# Shaping a nanobody against a Hyphomonas lipase

A helical methionine stood out in the site on this GDSL family lipase from Hyphomonas. In the starting model, the nanobody surrounded it with framework residues and side chains from all three of its binding loops, the CDRs. Every structure and outcome here was computed rather than measured, and any of them could be mistaken.

Target sequence: MVFLGDSLTAGFGLAAEEALPEQVANVLKAEGIEARVVNAGVSGDTTANGLARFDWSVTAANADMVVIALGANDYLMGITPELAKQNLSAIIQKAKDNNIDCILVDLQPRSAMEEGGRDAAFASIYPDLAAQFGLIYYPSLMNGVENQPDLLQSDGLHPTSQGVRVMAENLAHFLEPVIERYE

Starting nanobody: QVQLVESGGGLVQAGGSLRLSCAASGATISSLTVTWFRQAPGKEREFVAAVLNFDGTTTYLPSVKGRFTISRDNAKNTVYLQMSSLKPEDTAVYYCGGLRITGFWLSGLKWYWGQGTQVTVSS

The two are predicted to dock like this:
Amino acid sequence: MVFLGDSLTAGFGLAAEEALPEQVANVLKAEGIEARVVNAGVSGDTTANGLARFDWSVTAANADMVVIALGANDYLMGITPELAKQNLSAIIQKAKDNNIDCILVDLQPRSAMEEGGRDAAFASIYPDLAAQFGLIYYPSLMNGVENQPDLLQSDGLHPTSQGVRVMAENLAHFLEPVIERYE
Amino acid sequence: QVQLVESGGGLVQAGGSLRLSCAASGATISSLTVTWFRQAPGKEREFVAAVLNFDGTTTYLPSVKGRFTISRDNAKNTVYLQMSSLKPEDTAVYYCGGLRITGFWLSGLKWYWGQGTQVTVSS
């Protein structure tokens, strides 16, 4: 499975083996499940960047499954929810056209103070696309970490190595029945 | 009070270069994620380039990658957009936006906007 993502996938500020895809594989292995993971995280990537590199990062890696975790940088950089949704829709369509199963990871952006309705529009992208395309949907990447200052780096955004282990346990548990369908 | 002021726009022939400036006051420029946007008449605002506050990572719209360079000069409290190999399709009002984050995860975001600077690329 290929993890198409940004710094939260790439492992910003961490050793390569401490990154989320690698720790997901470790958790699955500890449960007796062998899964090939590819870390296709690029720090700073938007949904447009992920779309532009889909063929190289996902299709050329011979993926059966893509875990899509993009949009945080779109939100941070002021890209409109409409454009981010269009790009994610195009990524999903490319995966479907190549017979690659999609898992859509929701980011749960929660700043309401400066954006008016933008936070709600951004938050709705993920459940809307999951419903539209019938996707496997993971509702919160930062579950167990987002309100835990000790699990976040000093920037308040990126998890520590322990924070990644919490995220990986939650995500691996979610993925177990999904991977078992593949045989 | 945080203020951002753009400058450096103008008229240039296709193939030419311009350097845009986004000067900050009321905050240290490195405390902000700074994004350049552009908007042509009748079109939606478009992301161009950003420099992330937490690590200085730069990100570009794919169509400008290799032609535009965003950089940060902390001593002058300014972010630059160096534009080269300009095309008529780059004609727009260019805006800088600064994002300050005060909460954990994607919370406590505050945006600050410049007034824009016109870039016109003639064929």

Numbering runs sequentially along each chain, with no antibody scheme. The methionine, target M77, lay beside Y75 and L76, which met the binder's CDR3. That loop also reached target L8, M142 and G156, while CDR2 approached target F12 and H158. Each variant was made from the best design so far, the incumbent, and compared with it.

## CDR3 along the target helix

The first mutation, L109I, changed a CDR3 leucine that rested against target Y75. Judged against the starting design, it conferred improved predicted binding and was kept. Isoleucine touched the same tyrosine, so the contacts did not explain the gain, though branching nearer the backbone may have steadied the loop.

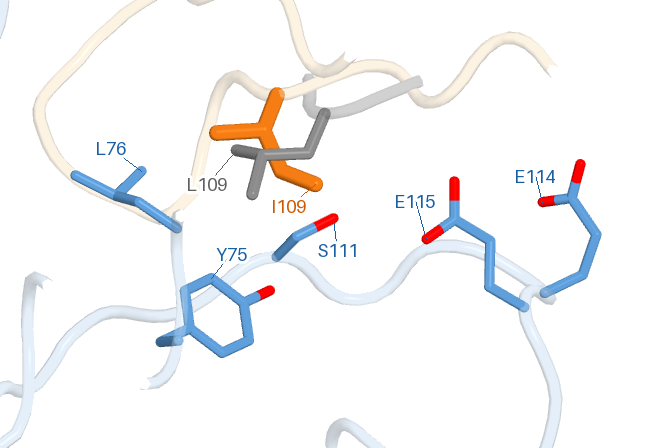
L109I near target Y75, L76 and S111, with the old side chain gray, the new one orange and target residues blue. Dashes in these pictures mark polar contacts in a single prediction; the discussion ignores those that don't recur across predictions.

W105Y replaced a CDR3 tryptophan that touched target L8, A72, P109, M142 and L157 and hydrogen-bonded to the backbones of L107 and G156. Predicted engagement fell, and the incumbent stayed. Tyrosine kept the backbone bond to target G156 but lost A72, P109 and the L107 bond, suggesting that the smaller ring fitted less well in this version of the loop.

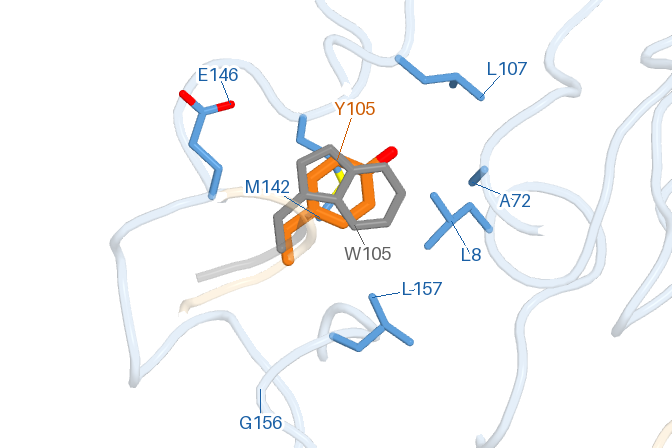
W105Y among target L8, A72, L107, M142, G156 and L157.

The next variant paired W105Y with L106F. Binder L106 had touched target A72, Y75, L76 and R110 and shared a backbone hydrogen bond with S111. This form was predicted to perform better than the incumbent, and both mutations joined L109I.

F106 gave up target R110 and S111 but reached P109 and L157, while Y105 now made the bond to target L107 and touched E146. Since W105Y alone had hurt, L106F accounted for the turnaround, perhaps by covering more nonpolar surface and reseating its neighbor. It was never tested beside the original tryptophan.

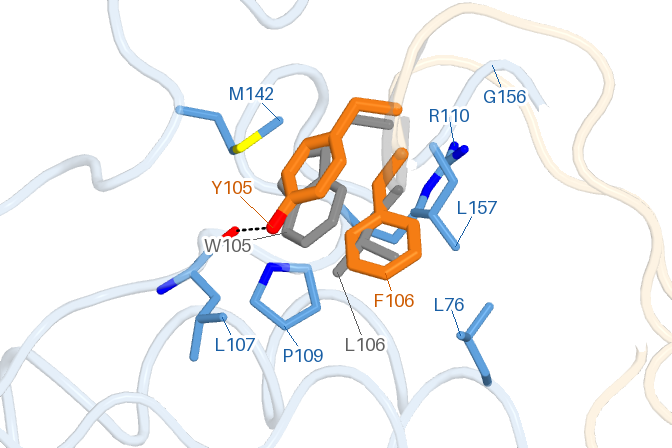
W105Y and L106F with target L76, L107, P109, M142 and L157.

## The CDR2 edge and the CDR3 face

T57P changed a CDR2 threonine lying against target G44. It conferred greatly diminished predicted binding and was dropped. The variant could not be placed reliably on the target. Proline restricts the backbone and removes its amide hydrogen, which may have distorted CDR2.

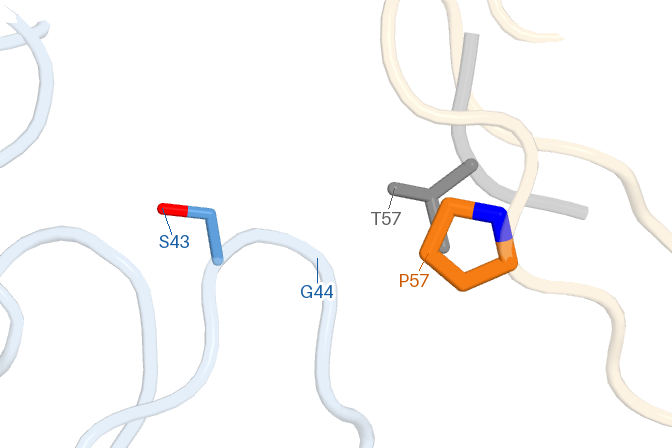
T57P beside target S43 and G44.

F106Y added a hydroxyl to the CDR3 ring nestled among target A72, Y75, L76, P109 and L157. Modelled engagement fell sharply relative to the incumbent. Tyrosine exchanged target A72 for R110, and binder Y105 lost target L8. A hydroxyl is costly to bury without a hydrogen-bond partner, and this one may have shifted both rings.

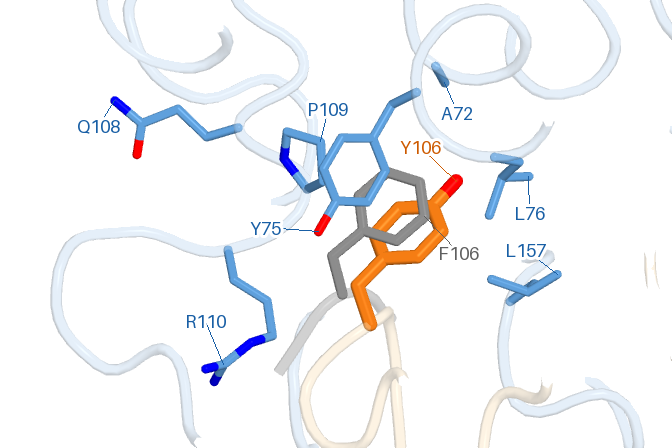
F106Y among target A72, Y75, L76, P109, R110 and L157.

I109L restored the original leucine where isoleucine touched target Y75. This form was predicted to perform far worse than the incumbent. Leucine also reached target L76 and S111, but binder L52 lost its contact with L76. The extra local contacts may have come at the expense of the overall fit.

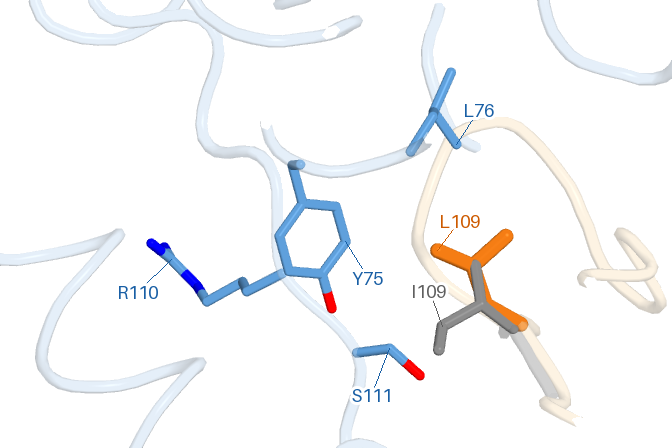
I109L beside target Y75, L76, R110 and S111.

F104Y and Y105G came together. Binder F104 had touched target P149 and L152, while Y105 met L8, L107, M142, E146 and L157 and bonded to the L107 and G156 backbones. The pair conferred essentially no change in predicted binding and was not adopted.

Glycine kept only the bond to target G156. However, Y104 added contact and a backbone bond with target N147, and binder F106 traded target P109 for L107 and M142. These gains may have offset the missing ring, although neither mutation was tested alone.

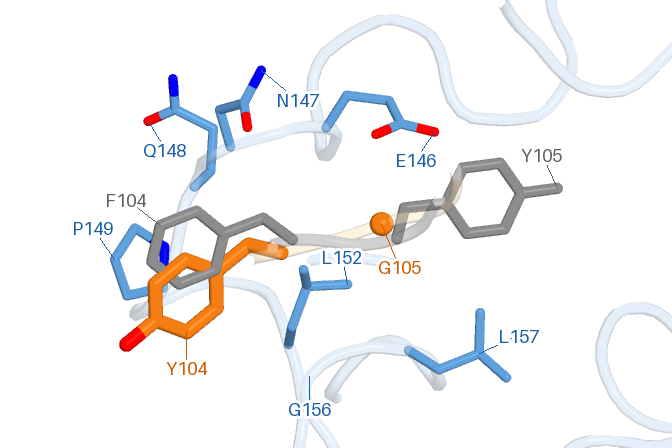
Y105G and F104Y with target E146, N147, P149, L152 and G156.

T35I and I109T altered separate loops. In CDR1, T35 had touched target M77 and hydrogen-bonded to its backbone, while I109 leaned on target Y75. Predicted engagement was greatly reduced, and no dependable arrangement of the complex emerged. Losing the hydroxyl at binder position 35, or the nonpolar bulk at 109, could have been responsible.

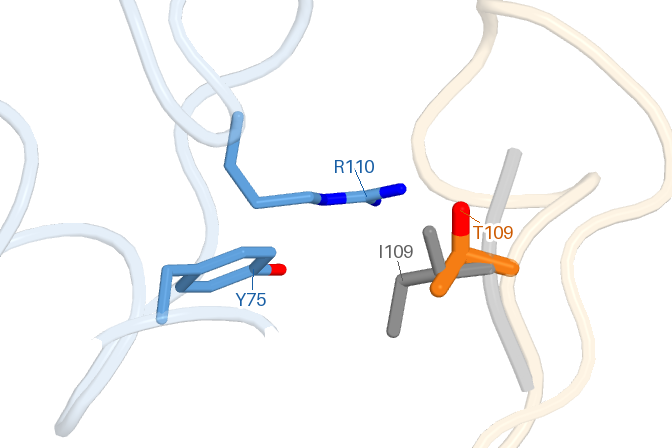
I109T near target Y75 and R110, with the variant superimposed on the earlier design's pose.

F104Y was then combined with I109L, changing the ring against target P149 and L152 and the side chain against Y75. This form performed worse than the incumbent in the prediction. Both positions kept their partners, but binder L52 again lost target L76. The decline was milder than with I109L alone, so Y104 may have compensated partly, in a way the contacts did not reveal.

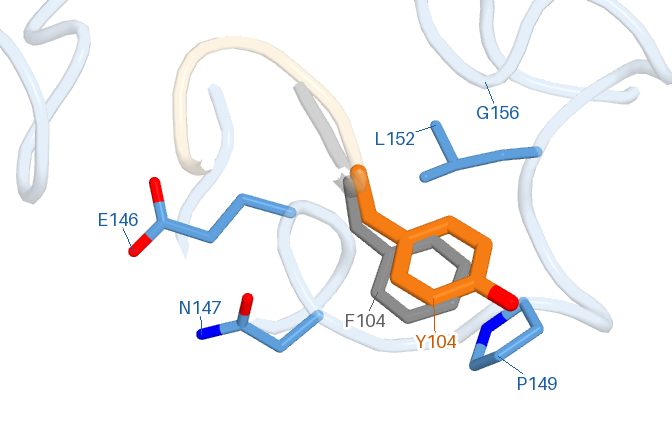
F104Y near target N147, P149 and L152.

## Around target L76 and M77

L99I and S107Y changed a CDR3 leucine that touched target L76 and a serine with no consistent target partner. Together they conferred much weaker predicted binding. I99 retained L76, and the new tyrosine only grazed target S111 and A112. Meanwhile binder T33 lost target M77, and binder L52 lost G44 and L76. Either the altered branching or the added bulk may have unsettled the neighboring loops.

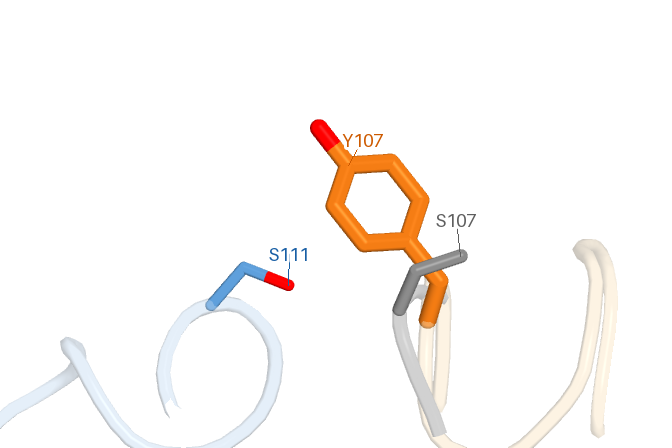
S107Y beside target S111.

T33N replaced a CDR1 threonine resting on target M77. Computed engagement dropped steeply. Asparagine merely brushed target L76, while binder L52 lost L76 and binder F106 lost target L157. Threonine's methyl group probably suited the nonpolar methionine better than an amide did.

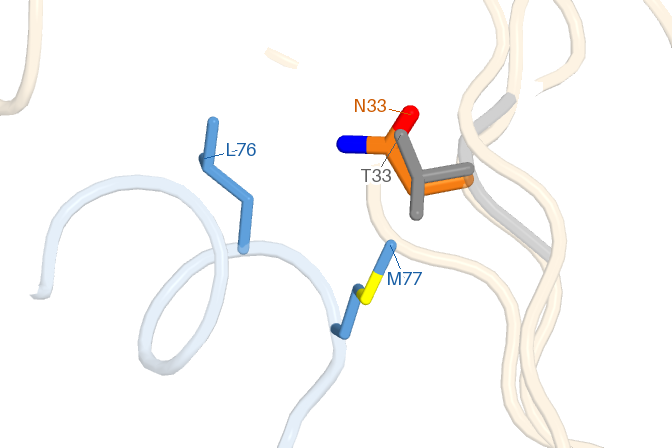
T33N beside target L76 and M77.

F106L and I109L returned two CDR3 positions to leucine. Both had touched target Y75, with F106 also reaching A72, L76, P109 and L157. This form was predicted to perform far worse than the incumbent. L106 fell short of target A72 and L157, and binder L52 lost target L76. The shares of the loss were uncertain, but earlier variants had disfavored leucine at each position.

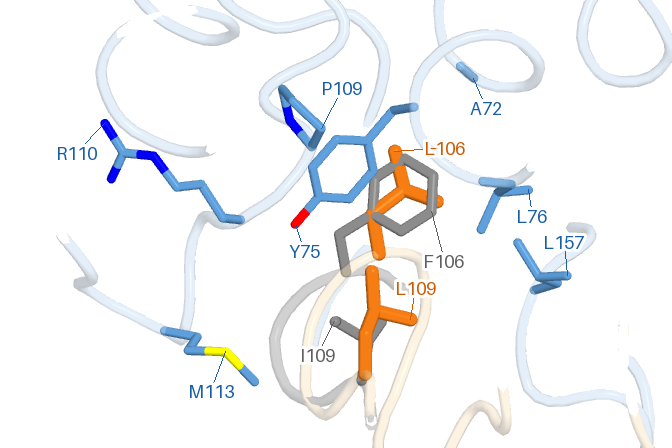
F106L and I109L with target A72, Y75, L76, P109 and L157.

I101H changed a CDR3 isoleucine that only skimmed target L76, D155 and G156. Judged against the incumbent, it conferred greatly diminished predicted binding. Histidine made faint contact with target L76 and L157, while binder T33 lost M77 and binder L52 lost G44 and L76. Despite touching the target so lightly, isoleucine may have supported the surrounding loops in a way the polar ring could not.

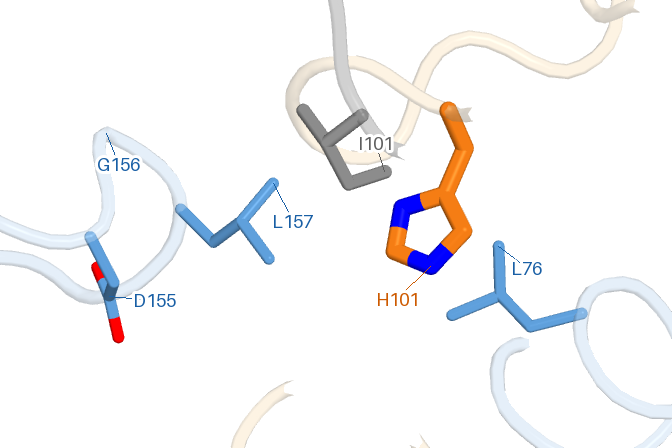
I101H among target L76, D155, G156 and L157.

## The aromatic positions flanking target L157

F54Y and T57N modified CDR2, where F54 touched target S7, F12, L157 and H158, and T57 touched G44. Predicted engagement was comparable to that of the incumbent, which stayed. Both positions kept those partners, while Y54 added hydrogen bonds to target S7 and N73, and N57 bonded to the backbone of target S43. Polar groups must shed water to form such bonds, which may explain the lack of a net gain.

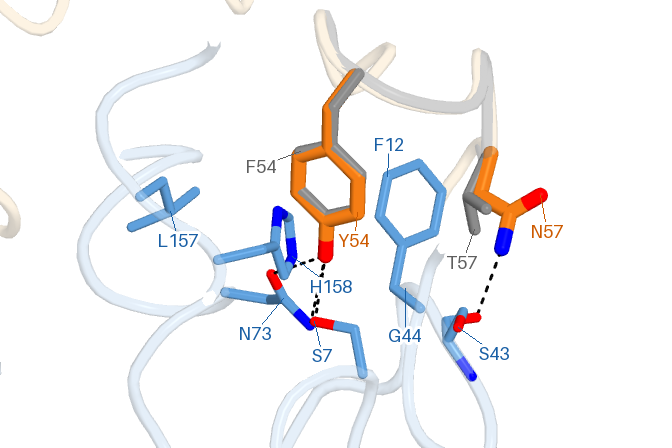
F54Y and T57N with target S7, F12, S43, G44, N73 and H158.

T35K and Y105F removed hydroxyls from binder residues that bonded to the backbones of target M77 and L107, respectively. This form was expected to perform far worse than the incumbent, and its position on the target was unresolved. A long, charged lysine may have fitted poorly beside the methionine, but its effect could not be separated from that of Y105F.

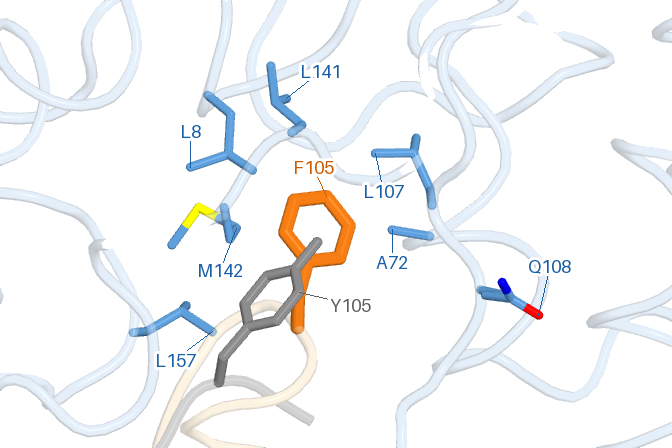
Y105F among target L8, A72, L107, M142 and L157.

F54W enlarged the CDR2 ring lying against target S7, F12, L157 and H158. It conferred much poorer predicted binding. Tryptophan exchanged target S7 for D155, while binder T33 lost target M77 and binder L52 lost G44 and L76. The wider ring may have levered those residues away from their partners.

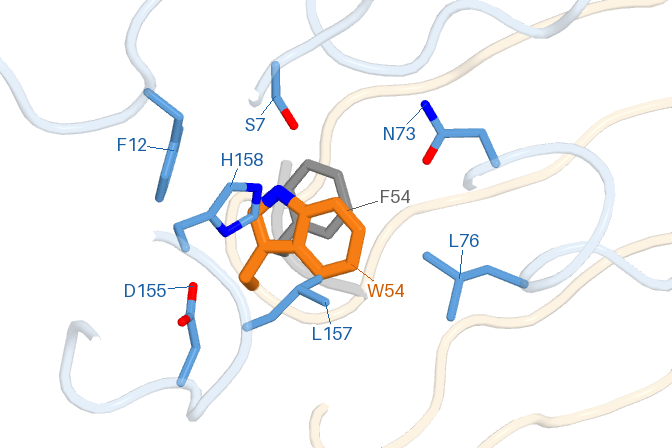
F54W among target S7, F12, D155, L157 and H158.

Y105H replaced the CDR3 tyrosine that touched target L8, L107, M142, E146 and L157 and bonded to the L107 and G156 backbones. Predicted engagement was far below the incumbent's, with no trustworthy pose to inspect. Lost bulk alone seemed an incomplete explanation, because glycine had been tolerated alongside F104Y. Histidine may instead have brought unpaired polar atoms into largely nonpolar surroundings.

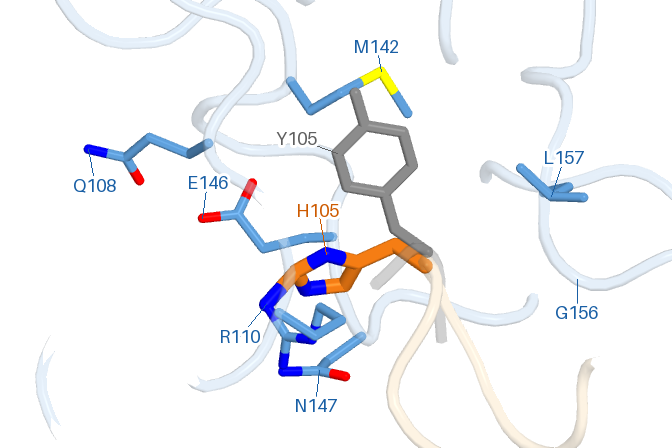
Y105H near target M142, E146, G156 and L157.

## The whole interface

The best design overall carried L109I, W105Y and L106F, all in CDR3. It was predicted to bind far better than the starting nanobody, with moderate confidence in the modelled interface.

Final nanobody: QVQLVESGGGLVQAGGSLRLSCAASGATISSLTVTWFRQAPGKEREFVAAVLNFDGTTTYLPSVKGRFTISRDNAKNTVYLQMSSLKPEDTAVYYCGGLRITGFYFSGIKWYWGQGTQVTVSS

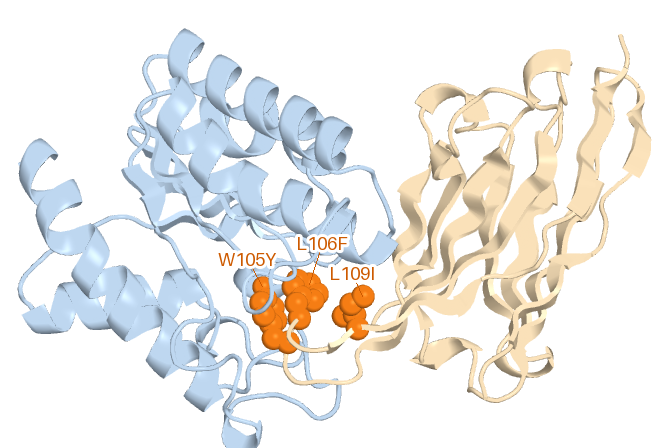
The final complex, with the target pale blue, the binder pale orange and side chains that differ from the start as orange spheres.

The predictions favored a close, mostly nonpolar fit around target Y75, L76 and M77. Binder T33, T35, A50, L52 and T59 enclosed the methionine, with T35 also bonding to its backbone, and binder L99 met L76. In CDR3, position 106 preferred phenylalanine to leucine or tyrosine, and 109 preferred isoleucine to leucine. Binder Y105 reached toward target L8 and M142 and bonded to the target backbone, although its ring was dispensable alongside F104Y. Binder position 54 suited a single aromatic ring against target F12 and H158.

The predictions argued against proline at binder position 57, asparagine at 33, histidine at 101 or 105, and tryptophan at 54. Replacing T35 also looked risky, though it was only tried in pairs. Extra hydrogen bonds did not ensure a gain, and many losing variants gave up contacts far from the mutation. The favored side chains filled their own space while leaving the fit around target L76 and M77 intact.